# Side-chain replacements in a minibinder against BglII

The target was the restriction endonuclease BglII.

Target sequence: MKIDAIYSFNNGNSVIKESYSNELNEILSAIKSIDASKFKTKISKEKTSLGKMLYSPVALNKELKKILNPLGWKELKHEAIYSSDNPDISDTLAHREMDFVKNEVGVEVQFGKYAFMAYDICSKMPIFKNKGYIEVGIEIVPMKAFAKYMSTGVSYYEQITWDLENRGVSNLDIPVIVIGIDAD

Starting binder sequence: MSDEEDEEEYEQLLNAMLAQVLYQFANKIDPEFRKYADKILEAIKNGASKEKIRKALSELIDYLENKPSDSEIQVLLMMVKYFREMLGR

Folding the sequences together gives this model.
Amino acid sequence: MKIDAIYSFNNGNSVIKESYSNELNEILSAIKSIDASKFKTKISKEKTSLGKMLYSPVALNKELKKILNPLGWKELKHEAIYSSDNPDISDTLAHREMDFVKNEVGVEVQFGKYAFMAYDICSKMPIFKNKGYIEVGIEIVPMKAFAKYMSTGVSYYEQITWDLENRGVSNLDIPVIVIGIDAD
Amino acid sequence: MSDEEDEEEYEQLLNAMLAQVLYQFANKIDPEFRKYADKILEAIKNGASKEKIRKALSELIDYLENKPSDSEIQVLLMMVKYFREMLGR
């Protein structure tokens, strides 16, 4: 796979360049080492693309895990009890999982719907930084051209980066880079 | 997996994520926001339909859009709009 674009959100590039360049290089090298054509194995059942060969997000995620786990990248779980000031809402045990964490760098690989990309950047990554697990986030997403060969609901780099640029940075946001990937 | 099982799991995940965003902001806006947030949280707890949750989200969005500009309100507004859109598909 190739790296087509990188978007810096809330000084994400500056934080990585200063302290986490080795971690970024491991992520970029892992992406570049994958031949996406080996994972174009899903047959579309959608009427608009019936019989079209699609990339398997599950297979791509498994291949990234195979490469990154031996390098010390690990899934990190966070458990919390959520309490509300509203007496009608009971306490809830909640779980959050970051796909890959190493040396305070959090990575999400997102071939899913737009709400998941927004949740990763705007909620999950800030929670993990506030808990001291990460200092910077990396969101790996497909380019629009690559997402075209995935399920119809898959969101893409050009959409999330446009929205982040137009929304701007809030006091809740953390440093993040968004990496747009494509097939070779 | 069946399309019905995938769709049900997806809706449950969206509702859980929405509940946590609302909880995260519960004390950061104002007491009127909590009224809208609590309506949505109660609907999720009681297993309300996605249509009922979307209607409650629309009421919250209308309320938030009428507030003065604030960076926290803009983040919340962006996120709840995405959840409403995803629940409408």

All structures and outcomes described here were predicted by computation, and no binding was measured.

## Q24->N + E72->K

Q24->N + E72->K weakened predicted binding relative to the starting design, which remained the running best. The pair shortened an amide in binder helix 1 and reversed a charge in helix 4. Neither design could be placed reliably on the target, so contacts offered no explanation.

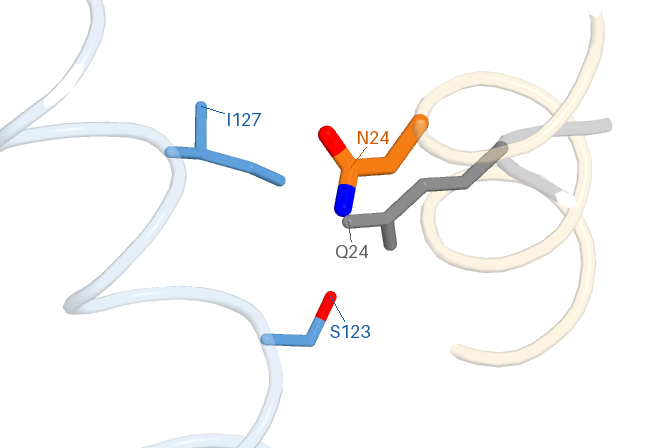
Binder Q24->N, with the old side chain in gray, the new one in orange and target S123 and I127 in blue. Only one of the repeated predictions is pictured each time, with dashes for its possible hydrogen bonds; the text goes by what most predictions agree on, which may be fewer bonds.

## S71->G

S71->G left predicted binding about the same and was not kept. With or without this helix 4 hydroxyl, the binder's placement was uncertain.

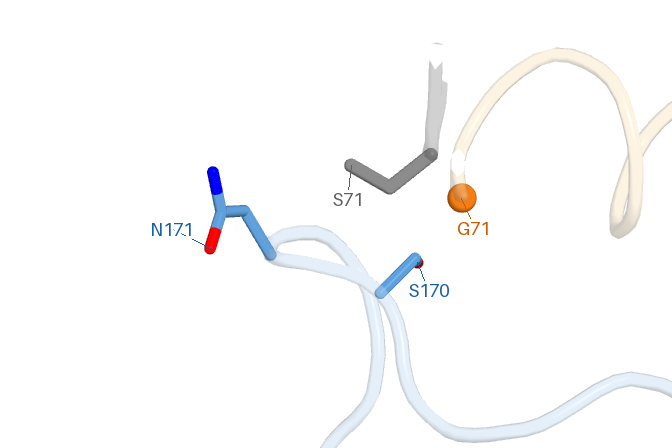
Binder S71->G with target S170 and N171.

## K28->R + R34->L

The K28->R + R34->L mutant underperformed in silico and was dropped. It preserved a positive charge in a binder loop and removed one from helix 2, without yielding a dependable complex.

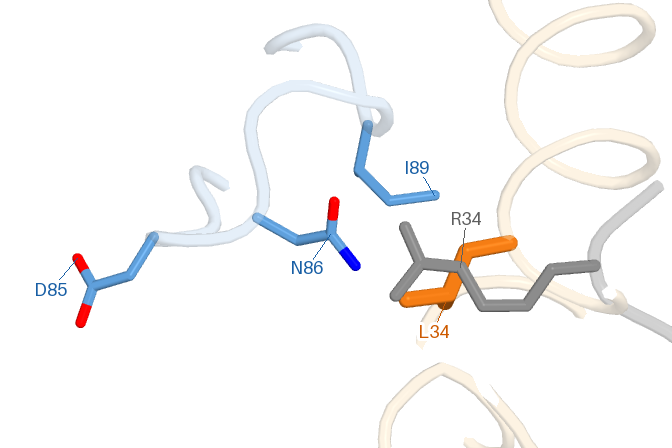
Binder R34->L with target D85, N86 and I89.

## Y23->F

Y23->F was computed to be roughly neutral and was not retained. Removing the ring hydroxyl in binder helix 1 left the binding mode unresolved.

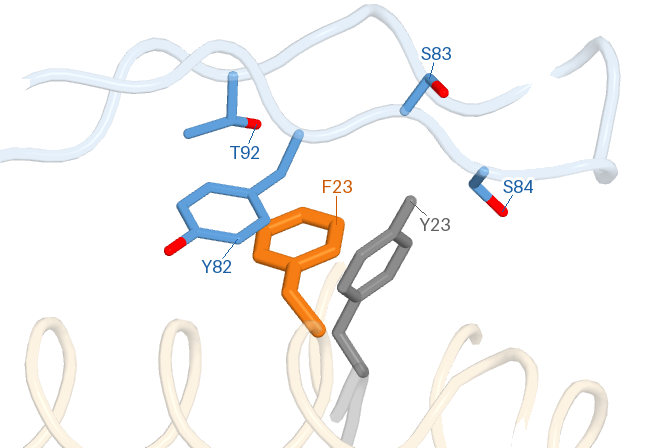
Binder Y23->F with target Y82, S83, S84 and T92.

## R34->W

R34->W was computed to be unfavorable, so the starting design stood. A bulky aromatic ring replaced the charged side chain, but no trustworthy contacts were available to interpret.

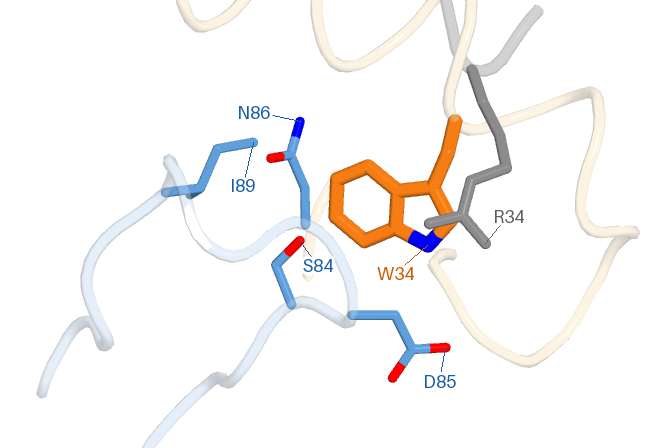
Binder R34->W with target S84, D85, N86 and I89.

## L41->M

The L41->M mutant performed about as well as the starting design in silico and was set aside. A more flexible hydrophobic residue in helix 2 did not settle the binder's position.

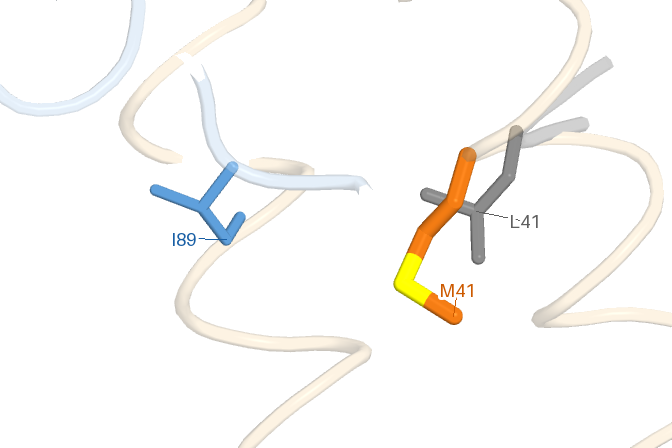
Binder L41->M with target I89.

## L14->A + Q20->D

L14->A + Q20->D made predicted binding far stronger, and this mutant became the running best. With these helix 1 replacements, the binder adopted a well-defined position. Its D20 formed a salt bridge with target R96 and lay against target Y82 and Y119, hydrogen bonding to both. Binder A14 only grazed target F116.

A carboxylate suits a site that offers a positive charge and tyrosine hydroxyls. This suggested an anchoring role for D20, although neither replacement was tested alone.

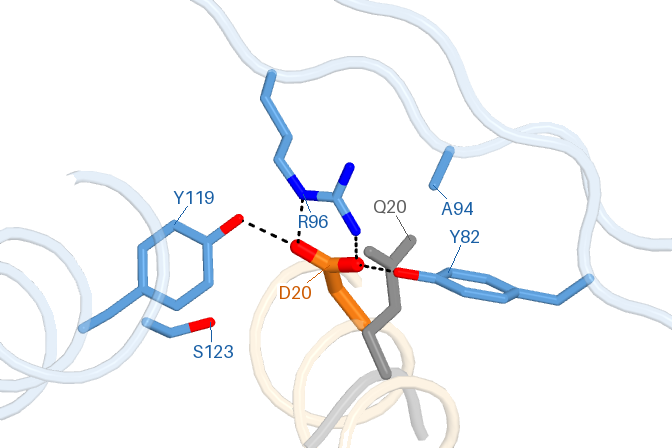
Binder Q20->D with target Y82, R96 and Y119.

## M17->Q + E72->N + V75->T

Predicted binding was far weaker with M17->Q + E72->N + V75->T, and the mutant was discarded. Binder Q17 rested on target F116 and Y119 as methionine had. Binder E72 had leaned on target L172, whereas N72 only skimmed N171 and L172. Binder T75 kept valine's contact with target R167 and added a hydrogen bond.

Although binder Y82 gained a hydrogen bond to target Y114, binder Q74, M78 and M79 lost contact with target R167, L164 and A118, respectively. Looser packing along helix 4 may have outweighed the new polar contacts.

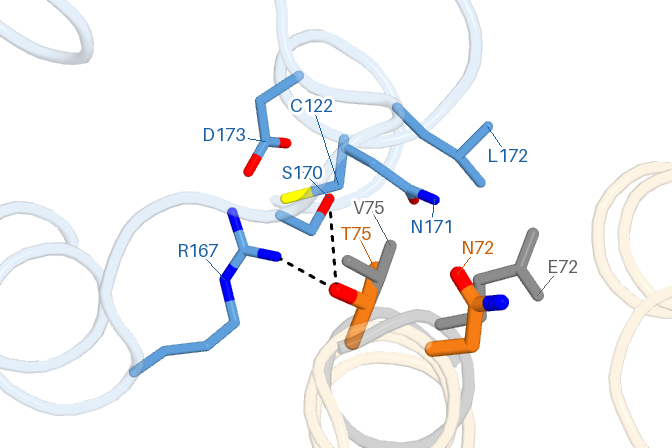
Binder E72->N + V75->T with target R167, N171 and L172.

## L13->Y

L13->Y was computed to be strongly unfavorable and was rejected. Both side chains met target F116 from helix 1, while binder M78 lost contact with target D163. The larger ring may have disturbed the binder's seating, but the contacts did not explain so large an effect.

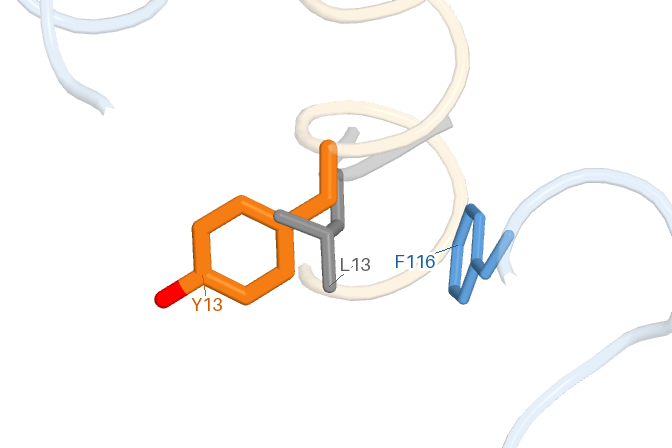
Binder L13->Y with target F116.

## L41->M + V75->T

The L41->M + V75->T mutant greatly underperformed in silico and was not kept. Binder residue 41 exchanged a glancing contact with target I89 for one with T92. Binder T75 again hydrogen bonded to target R167 and also touched C122, while binder D38 gained a hydrogen bond to target S84.

However, binder Y23 lost its packing and hydrogen bond with target T92, and binder Q74 parted from target R167. Disruption in either region could have contributed.

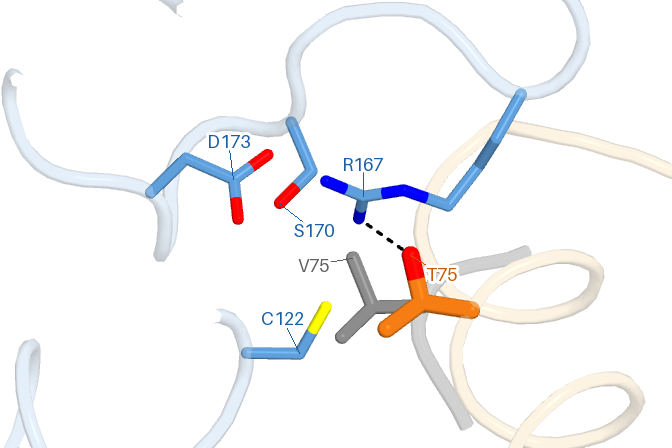
Binder V75->T with target C122 and R167.

## V75->A

V75->A weakened predicted binding, leaving the running best unchanged. Alanine still reached target R167, but binder Q74 no longer did, and binder M86 lost target A115. Valine's branched, nonpolar side chain probably helped seat helix 4 as a whole.

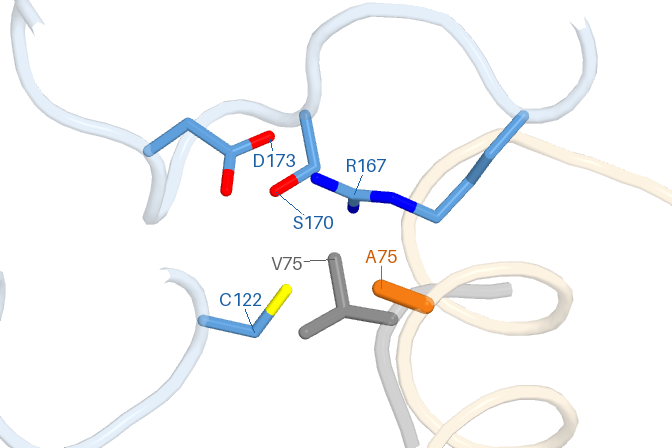
Binder V75->A with target C122 and R167.

## Y82->A

Binder Y82->A was computed to be favorable and was carried into the running best. This helix 4 tyrosine had contacted target Y114, A115, A118 and D163, hydrogen bonding to the last. Alanine retained only Y114 and A115. Because contacts were lost, they did not account for the gain; the ring may have crowded a spot better suited to a methyl group.

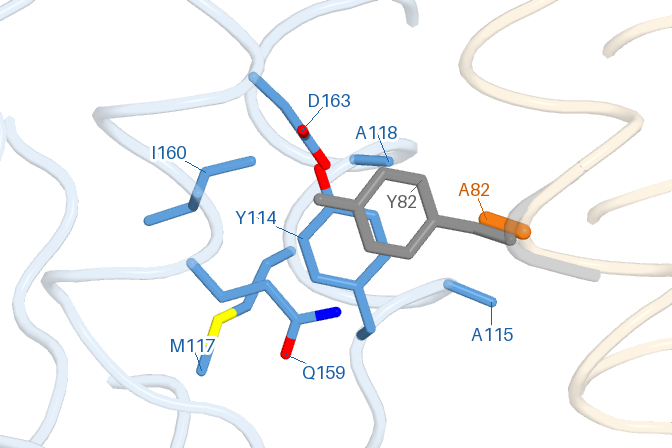
Binder Y82->A with target Y114, A115, A118 and D163.

## Y23->W + R34->N + V75->W

Y23->W + R34->N + V75->W gave far weaker predicted binding and was discarded. Binder W23 lay against target Y82, S83 and S84 without tyrosine's hydrogen bond to T92, and binder N34 lost arginine's salt bridge to target D85. Binder W75 spread beyond target R167 onto A118, C122, D163 and L164.

The binder shifted, gaining hydrogen bonds from Y10 to target K113 and from Q24 to the backbone of target C122, while its V21 left target Y119. The bulky rings may have forced a poorer fit, but their effect could not be separated from the lost salt bridge.

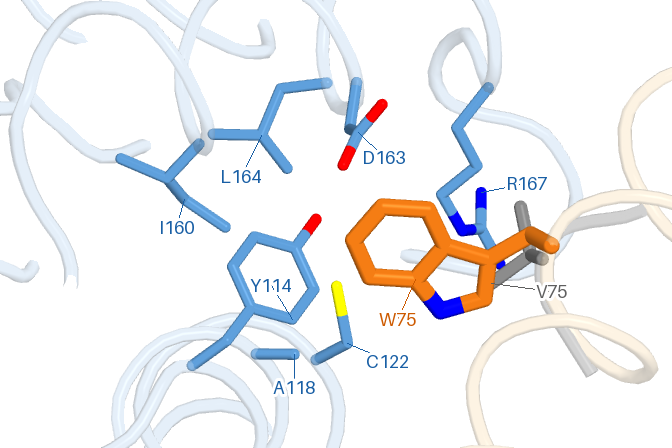
Binder V75->W with target C122, L164 and R167, the old binder overlaid on the new pose.

## Q74->R

Q74->R made little difference to predicted binding and was not adopted. Arginine maintained the helix 4 contact with target R167 and added a hydrogen bond to its backbone, while binder D3 moved away from like-charged target E46. Repulsion between the arginines may have offset any benefit.

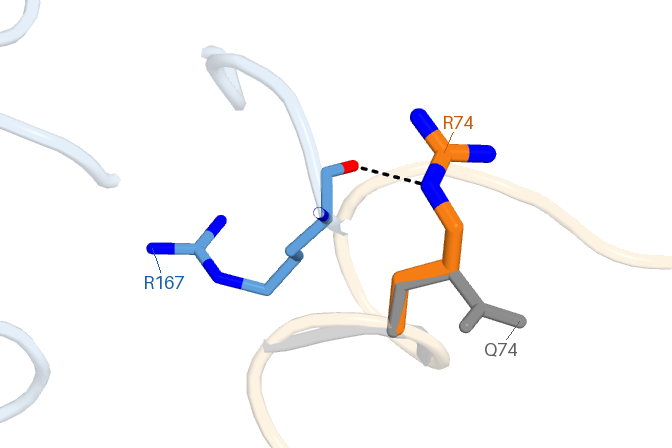
Binder Q74->R with target R167.

## A14->K + M78->N + A82->V

A14->K + M78->N + A82->V was computed to be highly unfavorable and was rejected. The binder no longer had a reliable position. Its M78 had nestled among target C122, D163, L164 and R167, a space that short, polar asparagine would probably fill poorly. Enlarging binder A14 near target F116, or binder A82 beside target Y114 and A115, could also have interfered.

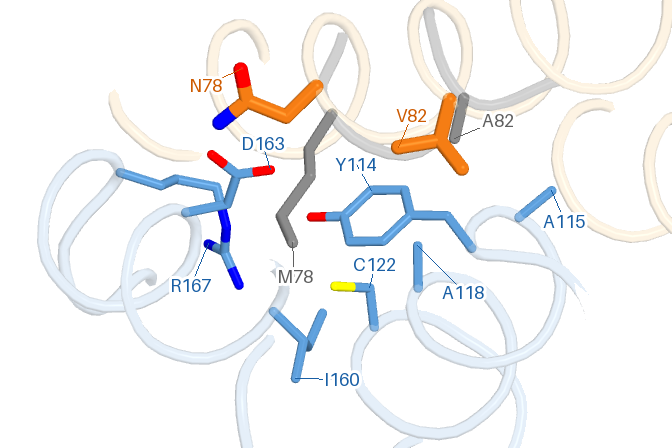
Binder M78->N + A82->V overlaid on the earlier design's pose, with target Y114, A115, C122 and R167.

## S71->L + E72->V

The S71->L + E72->V mutant roughly matched the running best in silico and did not replace it. Binder L71 still touched target S170 but lacked serine's hydrogen bond, and binder V72 met target L172 as glutamate had. Packing seemed to matter more than polarity at this end of helix 4.

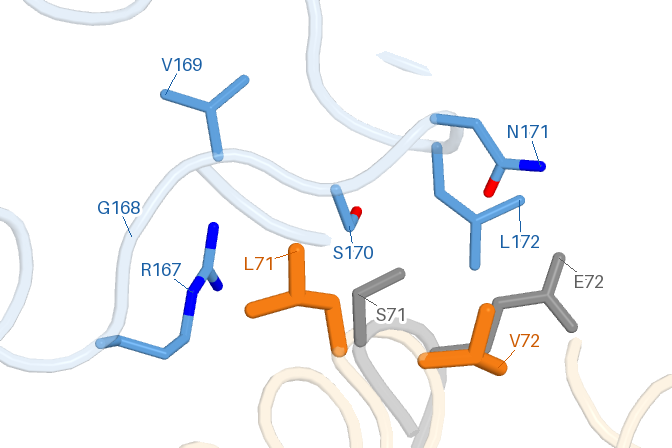
Binder S71->L + E72->V with target S170 and L172.

## D6->E + Y10->E + M17->Q

The D6->E + Y10->E + M17->Q mutant outperformed the running best in silico and replaced it. In binder helix 1, D6 had scarcely reached target K42, whereas the longer E6 formed a salt bridge with it. Binder E10 preserved tyrosine's contacts with target K113 and F116 and added a salt bridge to K113. Binder Q17 stayed against target F116 and Y119, and binder D3 moved clear of target E46.

Better charge pairing was a plausible cause, though no replacement was isolated. M17->Q had also appeared in a mutant with far weaker predicted binding, so its own effect remained unknown.

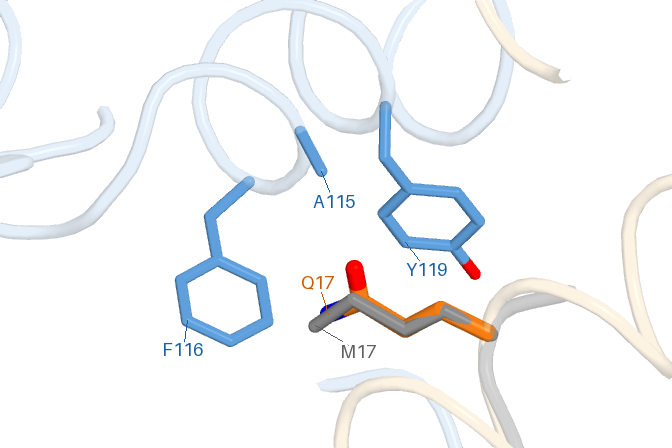
Binder M17->Q with target A115, F116 and Y119.

## D6->E + Y10->E + L14->A + M17->Q + Q20->D + Y82->A

The best design overall carried these replacements. Its interface was modelled with confidence, and its predicted binding was far stronger than the starting design's.

Final binder sequence: MSDEEEEEEEEQLANAQLADVLYQFANKIDPEFRKYADKILEAIKNGASKEKIRKALSELIDYLENKPSDSEIQVLLMMVKAFREMLGR

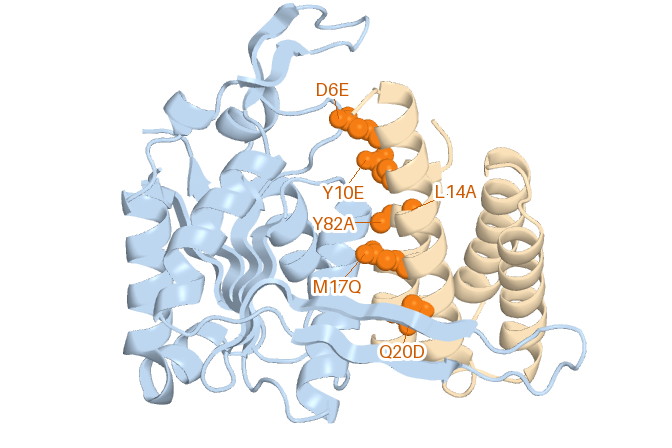
The final complex, with the target in pale blue, the binder in pale orange and side chains differing from the start as orange spheres.

In binder helix 1, the predictions favored acidic residues facing the target's basic ones: D20 at target R96, Y82 and Y119, and E6 and E10 at target K42 and K113. Each arrived with other replacements. Leucine was preferred to tyrosine at binder position 13, against target F116. The favored design also paired binder Y23 with target T92 and, from helix 2, binder R34 with target D85.

In binder helix 4, the predictions favored nonpolar side chains of fitting size: V75 against target R167, M78 against target C122, L164 and R167, and a small A82 against target Y114 and A115. Binder positions 71, 72 and 74 tolerated some change. The predictions argued against alanine at binder position 75 and, from combined mutants only, against threonine or tryptophan there and asparagine at 78. Extra hydrogen bonds or broader contact did not reliably strengthen predicted binding, particularly when neighboring packing was lost.